The binder covers a mixed surface on the target, a DUF3291 domain-containing protein from Pseudoflavitalea sp. G-6-1-2: helices and loops bearing aromatic, aliphatic and basic side chains, with some strand residues alongside. All structures and binding effects here are model predictions, and experiments might show otherwise.

Target: MMEFHLAQINIAKMLAPADSPVMAEFMDNLDRINAIADQSEGFVWRLQEEAGNATSVRVYNDDFILVNMSVWTNADTLHQFTYQTAHSDIMRKRRQWFEKMQQMHMVLWYIPAGTTPSVEEAVARLDHVRQHGDTPYAFGFRSRFTPEQAREYINA

Starting 92-residue minibinder: SLDDEDAVQAFVFVGDDVFLLTANEDGATVENLDKDSEPKFTVEQEKDGDTWTVKVTNSKSGDYTVLVVKLDGKVTLKEINDKKDSPFDFII

Folding the sequences together gives this model.
Amino acid sequence: MMEFHLAQINIAKMLAPADSPVMAEFMDNLDRINAIADQSEGFVWRLQEEAGNATSVRVYNDDFILVNMSVWTNADTLHQFTYQTAHSDIMRKRRQWFEKMQQMHMVLWYIPAGTTPSVEEAVARLDHVRQHGDTPYAFGFRSRFTPEQAREYINA
Amino acid sequence: SLDDEDAVQAFVFVGDDVFLLTANEDGATVENLDKDSEPKFTVEQEKDGDTWTVKVTNSKSGDYTVLVVKLDGKVTLKEINDKKDSPFDFII
């Protein structure tokens, strides 16, 4: 039986350009925040460019959208990371940096273990959940799909 | 007290609101991280052995999240009933 990992992407809309004074405190903390993820149980991979983060990645032709994409061994490990509070200082200030999104801005999907997702694939998964709601192809935290359900759904 | 070094903490996400749960052997508390937030919320909590079950409900919308938090730090999402399309504002 093929082993699967869980991929996630989330996006956030900045209130000002990435290099502006408004965003400076958030940007100054990115290495610390990414290190928390890197050291978490079940962490597999995260999207990063030369600078060690994903701030130059663009989706939806929008310079104000920041992308975070990562791969985890399973839903439990991603959930443990999501609920841990080492970055509560940043969470408290999020409205100073990012606006509320009007559409779904996060999606999960299964990938074969040992592979990494592309940004193009992640956008397709996010578009899918926005259009159809949760399915075994693309879902949020409220859904409890298994890798087997995802495989069967795609092959159907 | 809930500020001792053995306390465990977890985020709780309910719609667009984020809460900080703090728990130890003696009790559990929930703080809304959005100081300007106006939604009324209720907290129902029950301890069984080394495990807290905590439900946070937005009284206006009826949206809620149930977390199970063990005192060793393990957090499990038991249930989410959230009618908003944006359950998380920011995940690293």

Substitutions are always in the binder, and each variant is compared with the working design, the best so far.

Problem: D to I at position 89 and F to N at position 90. In the binder's tail, D89 forms salt bridges with target R94 and R95, while F90 packs against target F26, I90, M91 and F98. Is tighter binding predicted?

Solution: Yes, and this variant becomes the working design. I89 packs against target F81, M106 and F141, and N90's backbone hydrogen-bonds to target N10. Binder K84 and S86 gain hydrogen bonds to target M101 and H105, respectively, while F88 loses one to H105. The tail probably settles into a better fit, though neither substitution can be credited alone.

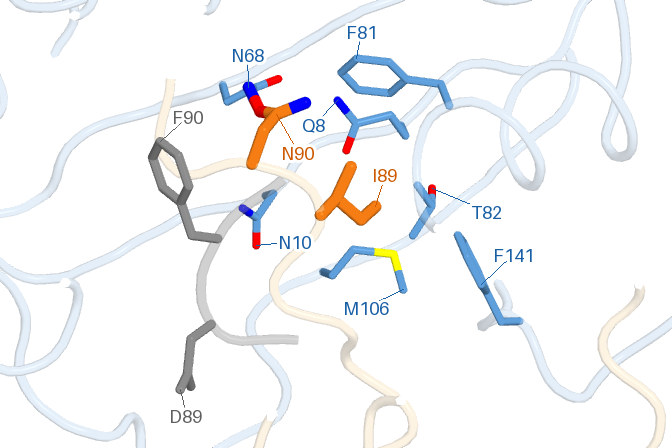
Positions 89 and 90 overlaid near target N10, F81 and F141, with old side chains gray, new ones orange and target residues blue. Throughout, dashed lines are the polar contacts of just the one model drawn; a bond that most other predictions lack is treated as absent in the text.

Problem: I to Q at position 89 and I to R at position 92. These tail isoleucines touch target F81, M106 and F141, and target L30, respectively. Is the predicted effect enhancing, neutral or detrimental?

Solution: Detrimental. Q89 only grazes the target, although R92 reaches target F81 and makes a backbone hydrogen bond to N68. Lost hydrophobic packing is a plausible cause.

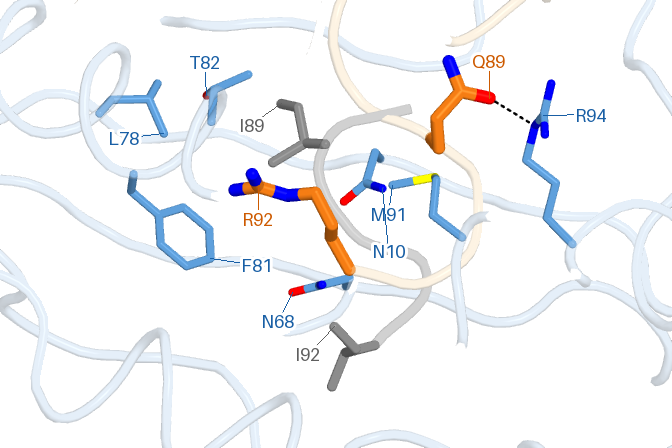
Q89 and R92 of the binder near target N68, F81 and M91.

Problem: F to D at position 11 and D to T at position 85. First-strand F11 lies against target Y83, Q84, T85, H87, S88 and M91. Loop residue D85 hydrogen-bonds to the backbone of target F141 and R142. True or false: predicted binding weakens.

Solution: True. D11 retains a backbone hydrogen bond to target Y83 and adds a bond to S88, but the ring's broad packing is gone, and T85 makes no lasting contact. Either loss could matter.

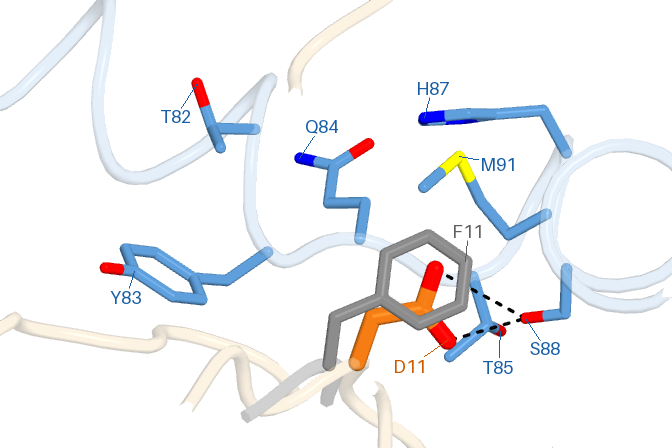
F to D at position 11, beside target Y83 and S88.

Problem: A to K at position 10 and D to R at position 34. First-strand A10 grazes target Y83 and T85; loop residue D34 pairs with target R94. Good or bad for predicted binding?

Solution: Very bad, with no reliable placement on the target. Charge reversal opposite R94 may cause repulsion, and lysine may crowd position 10.

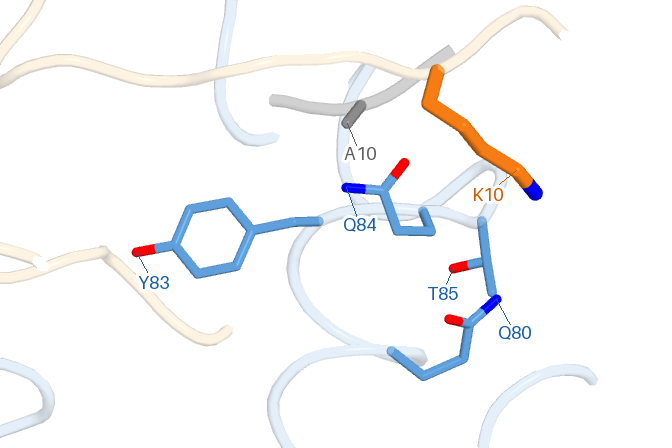
A to K at position 10, with target Y83 and T85.

Problem: A to Q at position 10 and F to H at position 13. A10 barely reaches the target, while F13, on the same strand, packs against target T82 and Y83. Would these be expected to help or hurt?

Solution: Hurt, considerably. Q10 and H13 both contact target Y83, but binder L67 and V75 lose it. The more polar pair may disrupt the packing around this tyrosine.

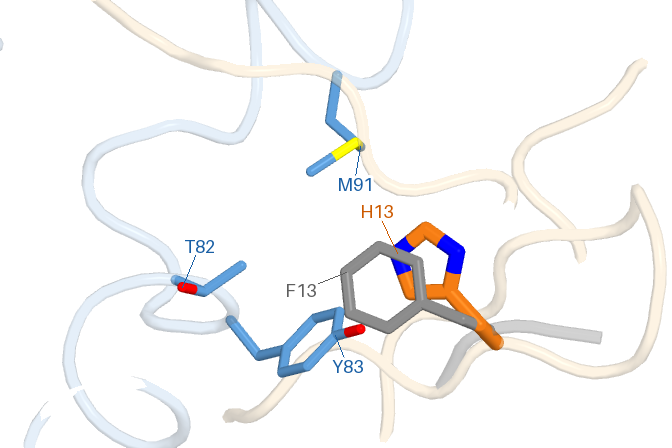
F to H at position 13, near target T82 and Y83.

Problem: P to L at position 87 and I to V at position 92. In the tail, P87 rests on target M106 and F141, and I92 on target L30. Is this variant predicted to be the better binder?

Solution: No, far worse, and its position on the target is uncertain. Proline's rigidity or isoleucine's extra reach may help seat the tail.

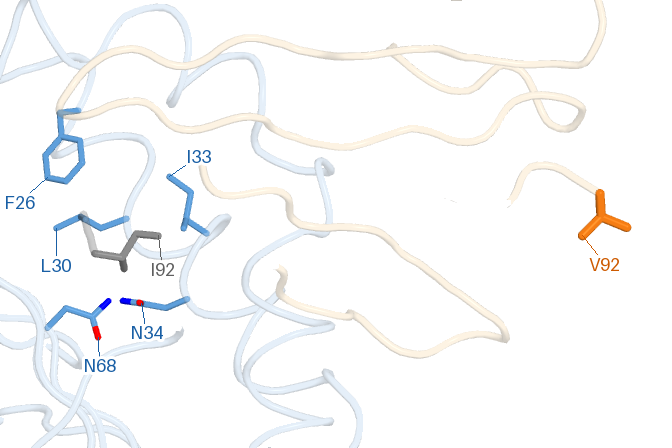
I to V at position 92, overlaid on the earlier pose near target L30 and I33.

Problem: E to L at position 31 and D to F at position 82. Both are strand residues: E31 forms a salt bridge with target R92, and D82's backbone bonds to target R142. Is the variant expected to bind more tightly?

Solution: No, much more weakly, with no dependable binding geometry. Removing two acids beside target arginines probably spoils the charge match.

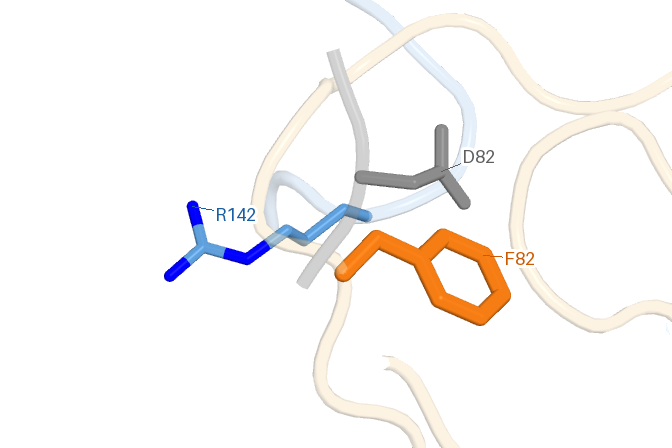
D to F at position 82, with target R142.

Problem: I to W at position 80 and F to E at position 88. Strand residue I80 brushes target F141 and R142; tail residue F88 now packs against target M91, R94 and F98. How would you classify the predicted effect?

Solution: Strongly detrimental; no convincing complex emerges. Glutamate probably suits this largely hydrophobic patch poorly, and tryptophan may be too bulky.

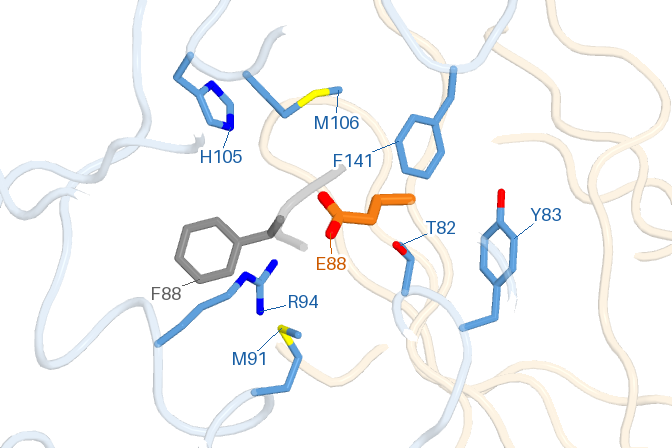
F to E at position 88, overlaid on the earlier pose near target M91 and R94.

Problem: F to L at position 11 and K to G at position 83. F11 covers target Y83 through T85, H87, S88 and M91, while loop residue K83 skims target R142. True or false: the variant is predicted to bind less well.

Solution: True. G83 gains a backbone hydrogen bond to target R142, but L11 packs only against target Y83, H87 and S88. Leucine seems to cover too little, though glycine may also loosen the loop.

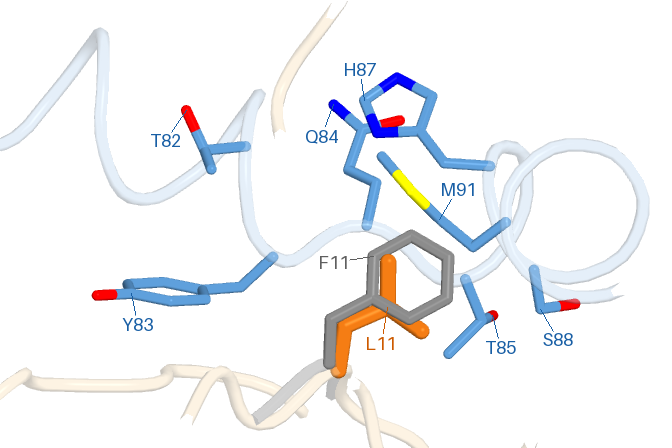
F to L at position 11, among target Y83, H87 and S88.

Problem: L to D at position 20 and L to V at position 67. These strand leucines touch target T85 and Y83, respectively. Is the change good or bad for modelled binding?

Solution: Decidedly bad, leaving the pose unresolved. Aspartate may be costly to bury, and the shorter valine may fall short of Y83.

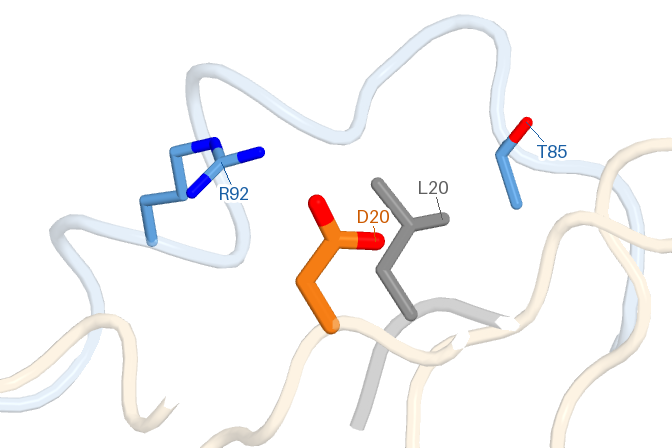
L to D at position 20, overlaid on the earlier pose near target T85 and R92.

Problem: L to I at position 20 and L to F at position 21. On the second strand, L20 touches target T85, while L21 has no steady target contact. Should this help or hurt the predicted interaction?

Solution: Help, and the variant becomes the working design. I20 only brushes target S88 and R92, and F21 makes no lasting contact, so the contacts do not explain the gain. Better packing within the binder is one possibility.

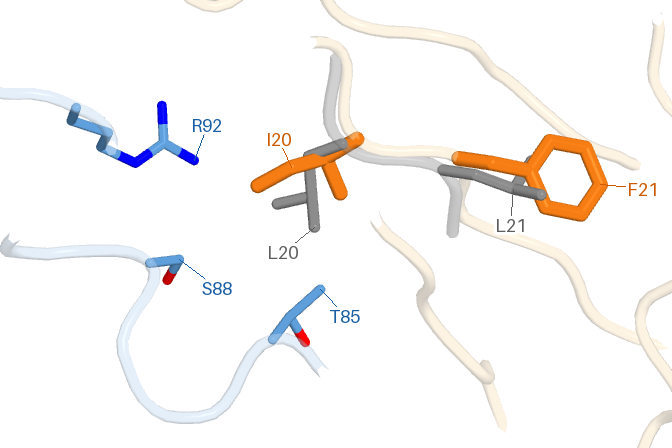
I20 and F21 of the binder, with target T85, S88 and R92.

Problem: F to Y at position 11 and E to I at position 79. F11 retains its broad contact from target Y83 to M91, and strand residue E79 lightly touches target R144. Is a better binder predicted?

Solution: No, a far worse one, without a trustworthy pose. The added hydroxyl may not fit, or losing an acid near R144 may matter.

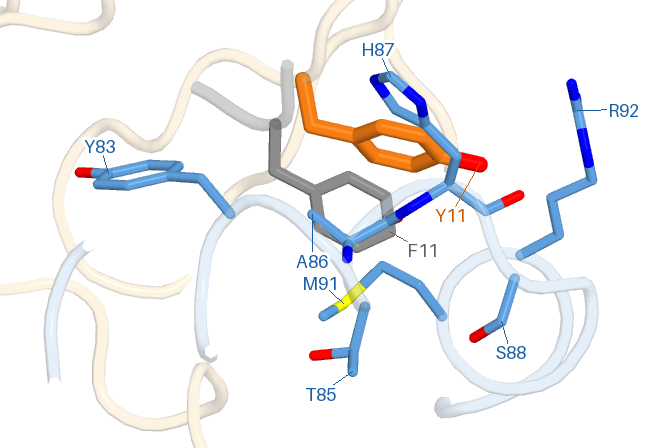
F to Y at position 11, near target Y83, S88 and M91.

Problem: D to V at position 82 and N to F at position 90. D82's backbone bonds to target R142, and N90 hydrogen-bonds to target Q8 and N10. Does the modelled binding tighten?

Solution: No, it weakens greatly, and the binder cannot be placed with confidence. Both substitutions remove polar side chains at hydrogen-bonding sites, and either could be responsible.

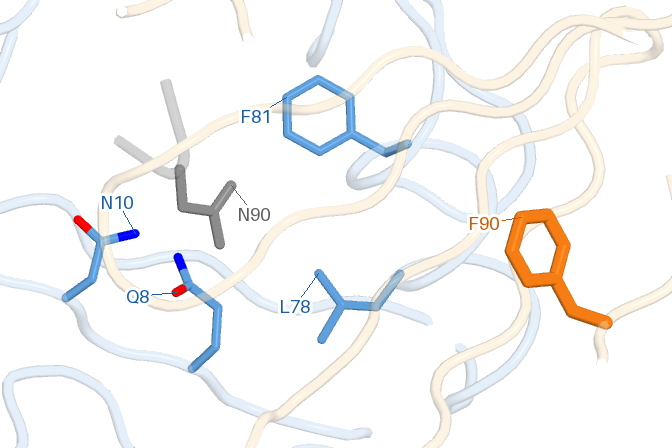
N to F at position 90, overlaid on the earlier pose near target Q8 and N10.

Problem: I to Y at position 20 and P to L at position 87. I20 grazes target S88 and R92; P87 now packs against target T82 and F141. Enhancing, neutral or detrimental for predicted affinity?

Solution: Detrimental. Y20 packs against target T85 and S88, while L87 keeps only F141. Both variants with L87 fare worse, suggesting that proline shapes the tail, although neither isolates it.

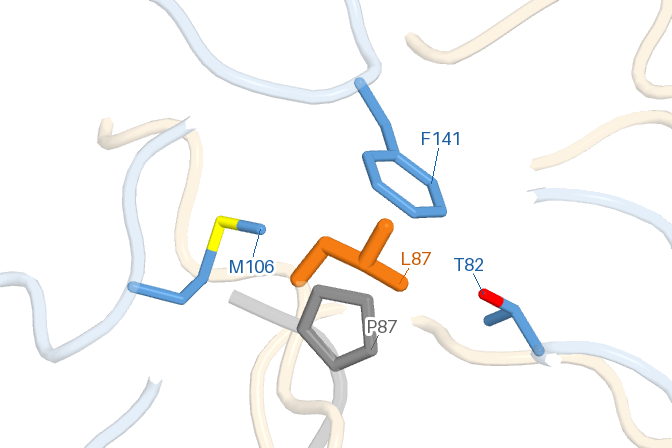
P to L at position 87, near target T82 and F141.

Problem: L to I at position 77 and N to F at position 90. Strand residue L77 packs against target H79, Y83 and F141, with a backbone bond to R144; N90 bonds to target Q8 and N10. True or false: predicted binding suffers.

Solution: False; it is about the same, and the working design stays. I77 keeps the packing without the bond, and F90 lies against target F26, H87, I90 and M91. Binder I89 picks up target Q8, N10 and N68, so the tail apparently has an alternative fit. This points toward V82 as the earlier liability.

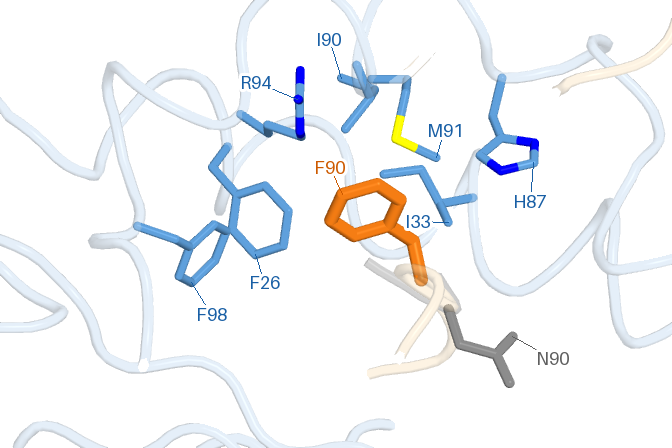
N to F at position 90, among target F26, I90 and M91.

The best design carries I20, F21, I89 and N90, and is predicted to bind far better than the start, with a confidently modelled interface.

Final binder: SLDDEDAVQAFVFVGDDVFIFTANEDGATVENLDKDSEPKFTVEQEKDGDTWTVKVTNSKSGDYTVLVVKLDGKVTLKEINDKKDSPFINII

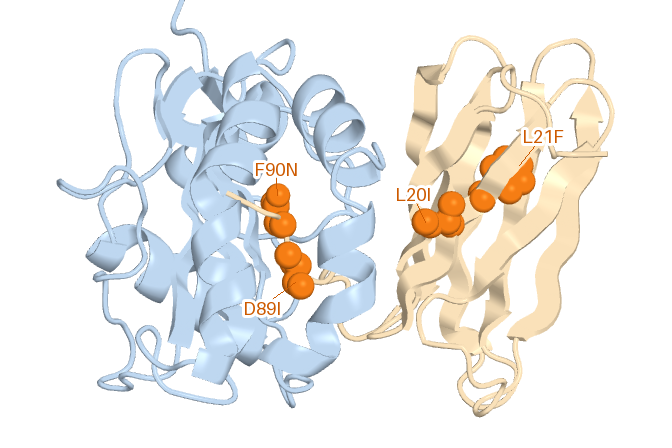
The final complex, with the target pale blue, the binder pale orange and substituted side chains as orange spheres.

The predictions favor hydrophobic packing around target Y83, supplied by binder F11, F13, L67, V75 and leucine or isoleucine at 77. At position 11, phenylalanine fares better than aspartate, leucine or tyrosine. They favor acids at binder 31, 34 and 82, near target R92, R94 and R142, and D85 bonding to the target backbone.

In the binder's tail, they favor P87 against target F141, F88 against target R94 and F98, and isoleucines at 89 and 92, while position 90 can accommodate asparagine or phenylalanine. They disfavor enlarging A10, putting charges into hydrophobic contacts and removing the acids that face arginines. Because every variant combines two substitutions, these preferences remain inferences.